Biochemist: The target is sigma 54 modulation protein/ribosomal protein S30EA from Chlorobiales.

Target sequence: MHTPHLAESAMKVQFTLRHAANNAAVEAYARAAVVEFNKYFDGVTDCHIVLDHQKNDRVLNKLAEITAHVHNHTFVSKEAAETYEKAIDACVANICKQLQKHKEKIRHL

Starting nanobody, numbered sequentially along the chain: EVQLVESGGGLVQPGGSLRLSCAASGRTSSINLVGWFRQAPGKGRELVASIILSRGATYYPDSVEGRFTISRDNAKRMVYLQMNSLRAEDTAVYYCAAITGRGDDLTFNYWGQGTQVTVSS

All structures and binding outcomes here are computed predictions, not laboratory measurements.

What does I52P+F108P do to the nanobody?

Structural biologist: Predicted affinity decreases. In the starting design, I52 in CDR2 rests against the target's helical Y29, A32 and A33, and F108 in CDR3 against its A25 and A28. Prolines may distort both loops, but the variant cannot be placed reliably.

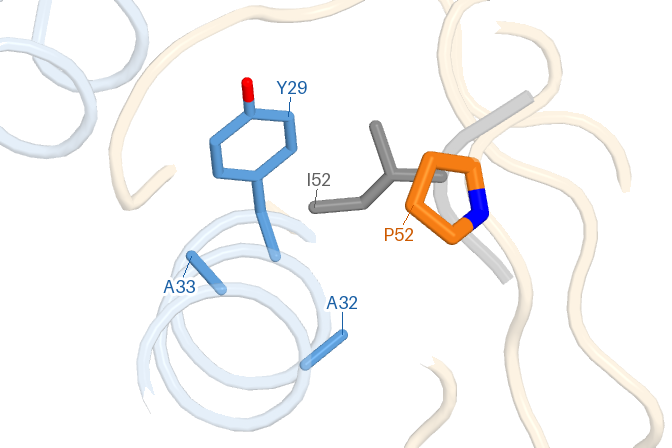
I52P overlaid on the earlier pose near target Y29, A32 and A33, with old side chains gray, new ones orange and target residues blue. Each close-up shows one of several predicted models, with close polar atoms joined by dashes; a bond that most other predictions lack is treated as absent in the text.

Biochemist: And L33A+I52N?

Structural biologist: It is a poorer predicted binder. The nanobody's L33, in CDR1, lies against target A28 and Y29. Shrinking it while making I52 polar probably removes hydrophobic cover from that helix, though the new pose is uncertain.

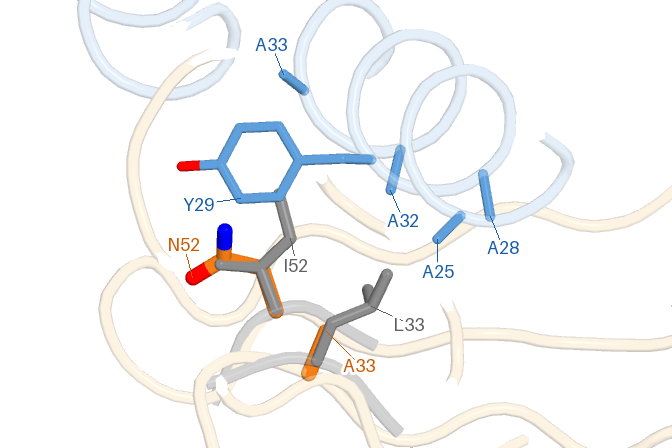
L33A+I52N overlaid on the earlier pose by target A28, Y29 and A32.

Biochemist: What about I52W+Y59W?

Structural biologist: The modelled interaction gets weaker. Y59 in CDR2 originally leans on target R31 and A32, beside the patch under I52. Two tryptophans may crowd this surface, but no dependable pose emerges.

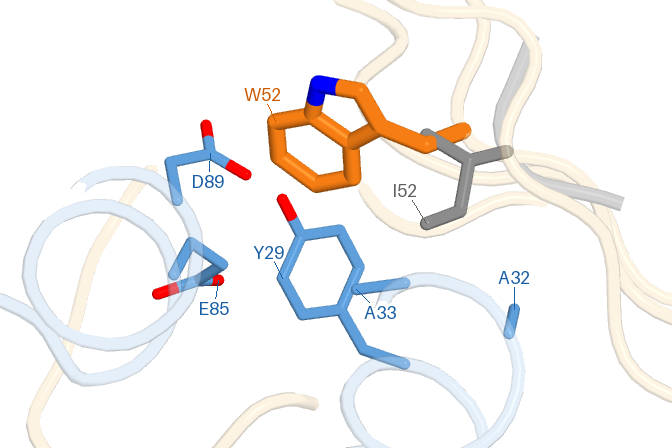
I52W with target Y29, A32 and A33.

Biochemist: How does A57T+T100D fare?

Structural biologist: Predicted affinity increases greatly, making this the best design so far. In CDR2, A57 only grazes target A32, whereas T57 hydrogen-bonds to that residue's backbone and nestles against V35. Threonine's hydroxyl and methyl suit such a mixed site. The nanobody's R55 also gains a backbone hydrogen bond to target K39. Position 100 in CDR3 makes no lasting contact before or after, so T57 is the likelier contributor, though neither mutation appears alone.

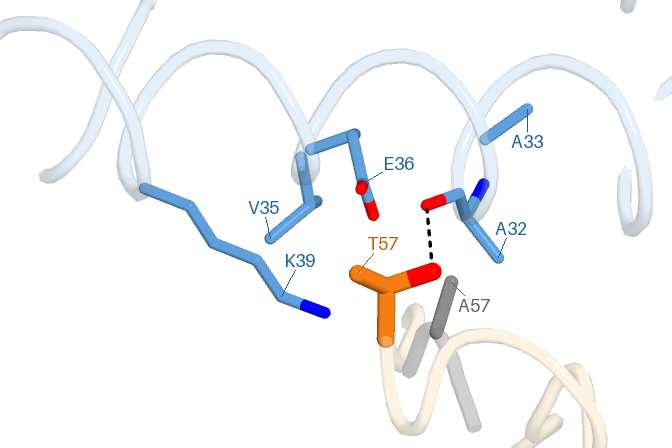
A57T with target A32, V35 and K39.

Biochemist: Keeping both, what happens with L106M+F108Y?

Structural biologist: The predicted effect is strongly negative. L106 in CDR3 contacts target A25, V26, Y29 and E85 and makes a backbone hydrogen bond to N23. Methionine loses that bond and the E85 contact, while Y108 meets target A25 as phenylalanine does. The losses suggest leucine seats the loop better, but tyrosine could share the blame.

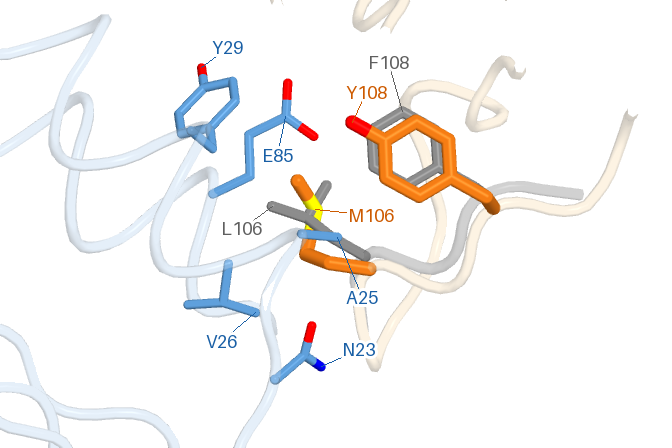
L106M+F108Y near target N23, A25 and E85.

Biochemist: And R55G by itself?

Structural biologist: It is expected to be a much weaker binder. R55 in CDR2 forms salt bridges with target E36 and D89, besides its bond to K39. Glycine offers neither charge nor reach, and the pose becomes unreliable, suggesting that arginine anchors the nanobody at this acidic patch.

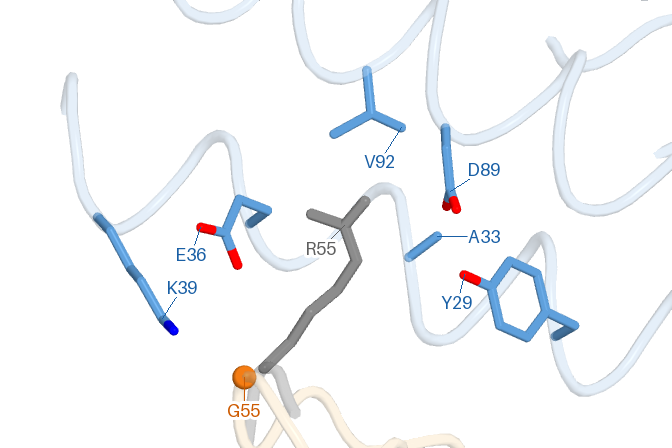
R55G overlaid on the earlier pose near target E36, K39 and D89.

Biochemist: What comes of N32V+S50I?

Structural biologist: Predicted affinity decreases sharply. N32 in CDR1 skims target Y29 and E85, and S50 in CDR2 skims target A28 and A32. Valine now presses against E85, and isoleucine against both alanines, so closer contact alone does not explain the result. A nonpolar group beside glutamate may be costly.

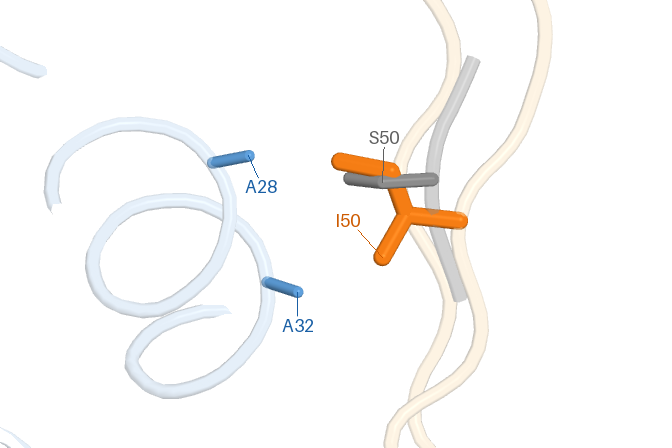
S50I with target A28 and A32.

Biochemist: How about L106G?

Structural biologist: The modelled interaction gets weaker. Glycine merely brushes target N23, A24 and A25, giving up leucine's packing and the backbone bond to N23. The side chain probably both fills space beside target Y29 and steadies CDR3.

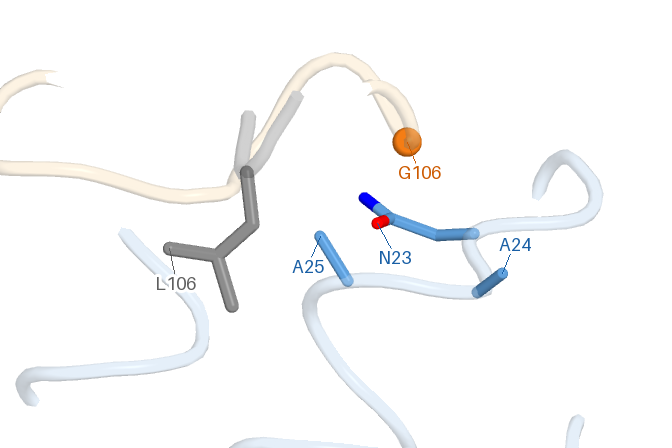
L106G near target N23, A24 and A25, with the old binder overlaid on the new pose.

Biochemist: And L33G+R55K?

Structural biologist: This is a far poorer predicted binder, with no trustworthy pose. Glycine removes the side chain that meets target Y29. Lysine keeps the charge that pairs with target E36 and D89 but lacks arginine's broad hydrogen-bonding tip. Either change could be responsible.

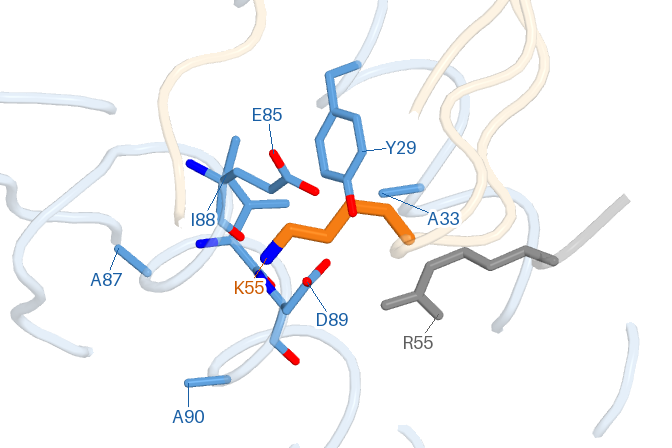
R55K overlaid on the earlier pose near target Y29, E85 and D89.

Biochemist: What does Y59E+I99T do?

Structural biologist: The predicted effect is positive, and this becomes the best design so far. E59 retains tyrosine's contacts with target R31 and A32, and its negative charge may suit the arginine, although no salt bridge appears. In CDR3, I99 sits against target A25, which T99 scarcely reaches. The nanobody's D105 gains contacts with target V26 and T83 as L106 leaves V26, suggesting that the loop settles differently. The two mutations' contributions cannot be separated.

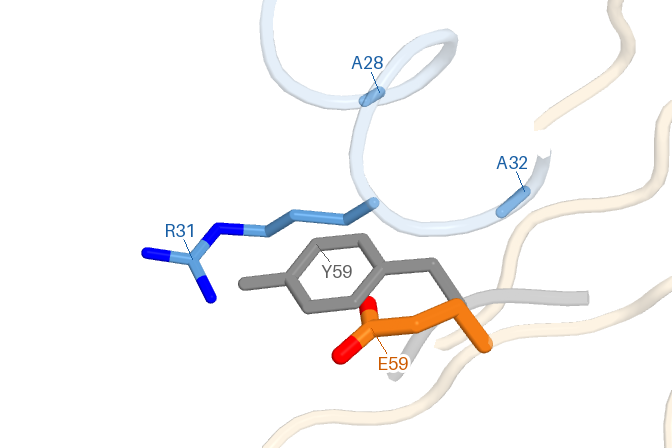
Y59E with target A28, R31 and A32.

Biochemist: With those carried forward, what about R55N+G103D?

Structural biologist: Predicted affinity falls steeply, and the pose is uncertain. Neutral asparagine cannot replace the salt bridges to target E36 and D89. G103 in CDR3 lies lightly against target T83, where aspartate adds charge and may restrict the loop.

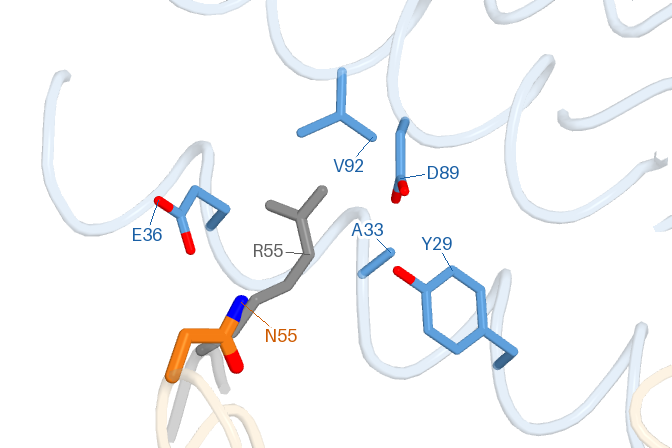
R55N overlaid on the earlier pose near target E36 and D89.

Biochemist: And N32H+T58V?

Structural biologist: The modelled interaction gets much weaker, with no reliable placement. The nanobody's N32 only grazes target Y29 and E85, and T58 in CDR2 only grazes V35. Such light contacts do not explain so large a loss.

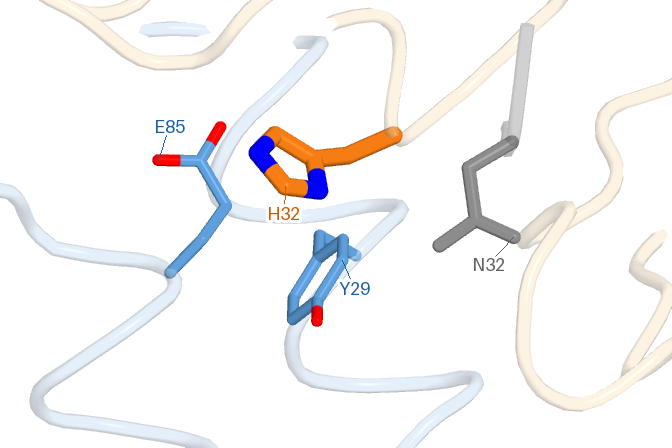
N32H with target Y29 and E85.

Biochemist: How does R55L+F108M turn out?

Structural biologist: It is expected to be a far weaker binder. Leucine cannot pair with target E36 and D89, and methionine replaces the rigid ring on target A25. The pose is doubtful, but the result fits the other losses of R55.

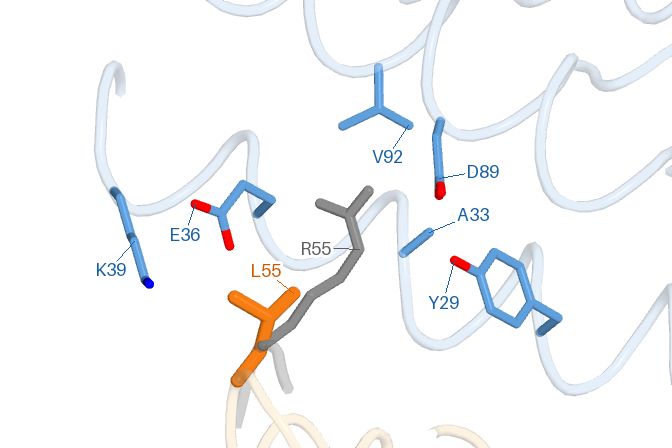
R55L with target E36, K39 and D89.

Biochemist: What about I52M+F108M?

Structural biologist: The predicted effect is heavily negative, and the docking uncertain. Both positions stay hydrophobic, so the fit of isoleucine against target Y29, A32 and A33, or of phenylalanine against A25, may depend on shape too.

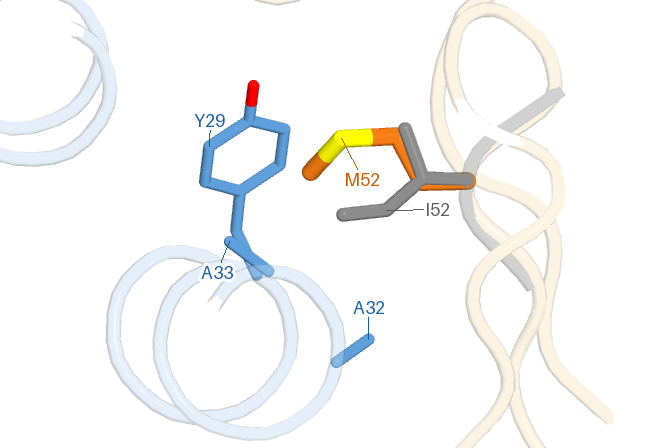
I52M overlaid on the earlier pose by target Y29, A32 and A33.

Biochemist: And I52F+L106F?

Structural biologist: That makes a much poorer predicted binder. The nanobody's I52 and L106 both contact target Y29, and two rings there may be more than the space allows. Without a credible pose, this remains an inference.

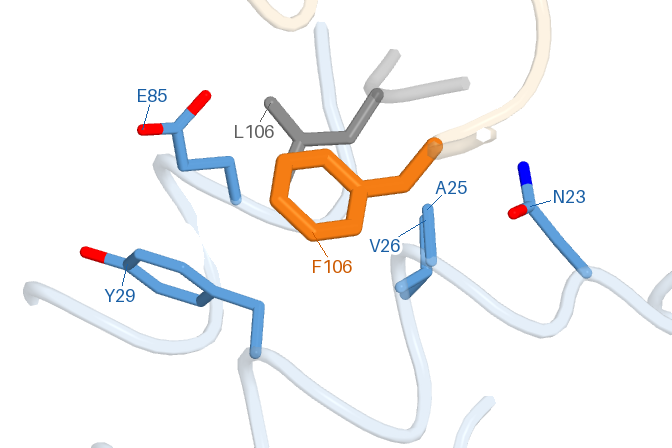
L106F overlaid on the earlier pose near target A25, Y29 and E85.

Biochemist: What happens with T99A?

Structural biologist: Predicted affinity increases, giving a new best design so far. Alanine, like threonine, hardly meets target A25, but the nanobody's D105 gains a salt bridge with K62 on a target strand. The benefit therefore seems indirect, perhaps because a smaller residue lets CDR3 settle into place.

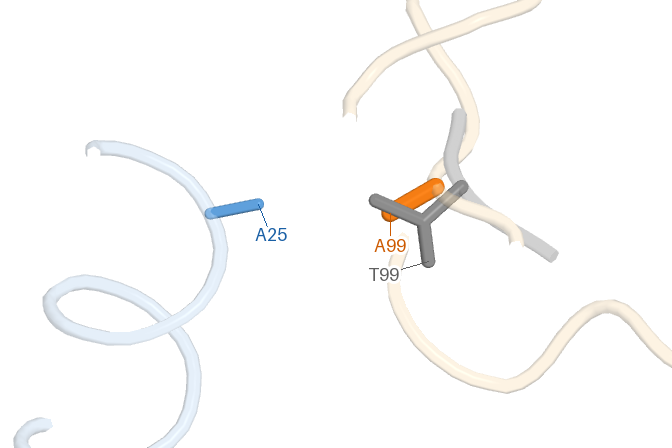
T99A beside target A25.

Biochemist: Building on that, what does L106N+F108V do?

Structural biologist: The modelled interaction gets far weaker. Asparagine puts a polar group where leucine meets target Y29 and E85, and valine may fall short of A25. CDR3 probably loses its hydrophobic footing, although the pose is unresolved.

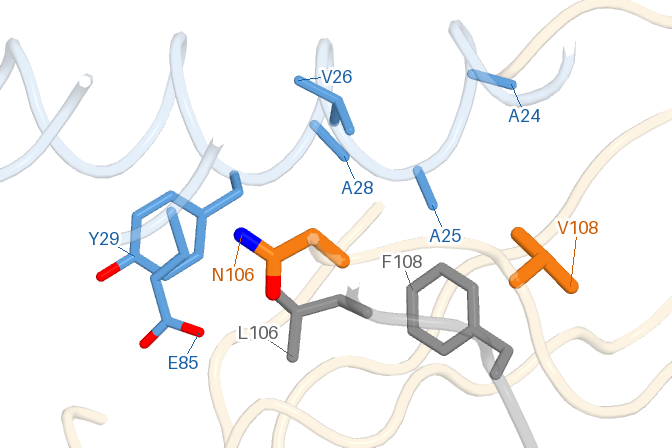
L106N+F108V near target A25, Y29 and E85.

Biochemist: And I52Y+R55H?

Structural biologist: Predicted affinity drops substantially, with no convincing pose. Tyrosine may be too large for isoleucine's place beside target A32 and A33. Histidine, short and mostly neutral, is unlikely to preserve arginine's salt bridge to target D89.

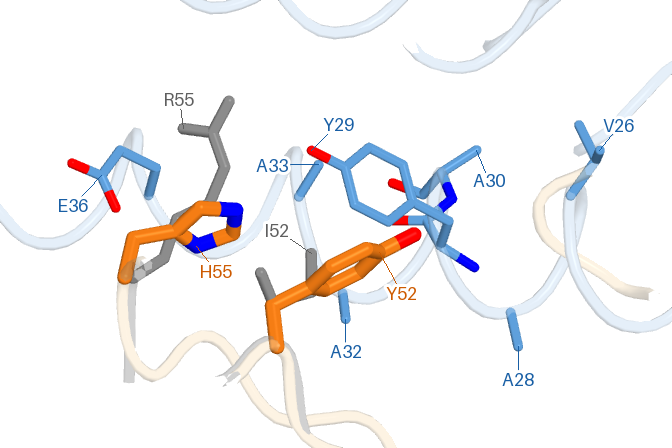
I52Y+R55H overlaid on the earlier pose near target Y29, A33 and E36.

Biochemist: How about I52N+G103K?

Structural biologist: It is expected to be a much weaker binder. Asparagine is a poor chemical match for target Y29, A32 and A33, and lysine adds bulk where glycine brushes T83. The placement is unreliable, and either mutation may contribute.

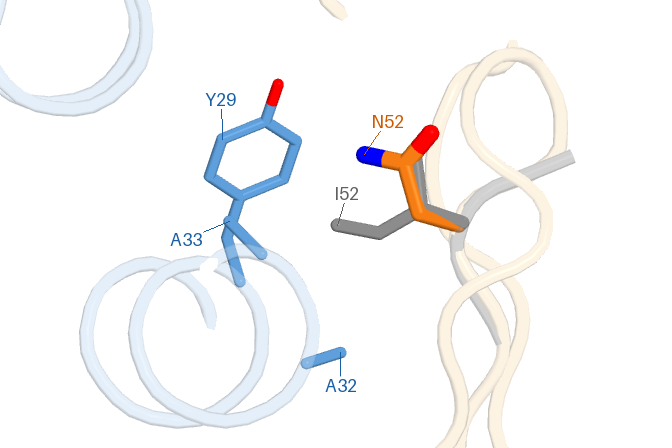
I52N overlaid on the earlier pose by target Y29, A32 and A33.

Biochemist: Which design is best overall?

Structural biologist: The one carrying A57T+Y59E+I99A+T100D. It is a far better predicted binder than the start, and its interface is modelled with confidence.

Final sequence: EVQLVESGGGLVQPGGSLRLSCAASGRTSSINLVGWFRQAPGKGRELVASIILSRGTTEYPDSVEGRFTISRDNAKRMVYLQMNSLRAEDTAVYYCAAADGRGDDLTFNYWGQGTQVTVSS

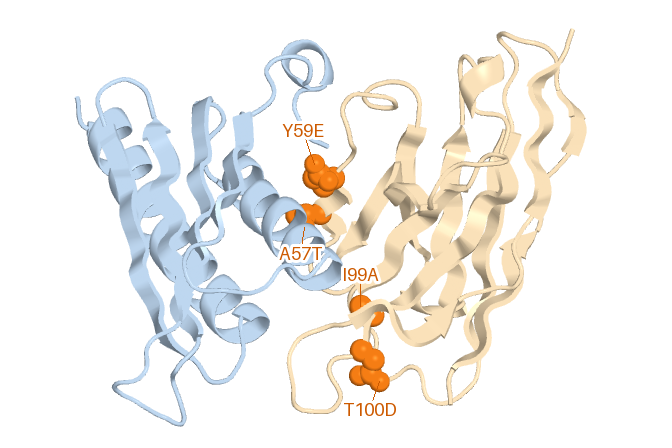
The final complex, with the target pale blue, the nanobody pale orange and side chains differing from the start as orange spheres.

Biochemist: What does this target want from a binder?

Structural biologist: The predictions favor close hydrophobic cover of its alanine-rich helix. The nanobody's I52 lies over target Y29, A32 and A33, with L33 on A25 and Y29, F108 on A25, and L106 on Y29 and E85 while its backbone bonds to N23.

Around that core, they favor well-placed polar groups: R55 reaching target D89 and K39, T57 bonding to the backbone of target A32, E59 beside target R31, and D105 pairing with target K62. A small residue at nanobody position 99 appears to help that last pairing.

They disfavor removing R55 or L106, each costly on its own. Proline, polar, flexible or aromatic replacements for I52 also fare poorly, as do changes to L33, F108 and the nanobody's N32, although that evidence comes only from paired mutations. Extra bulk or closer packing alone is not enough to raise predicted affinity.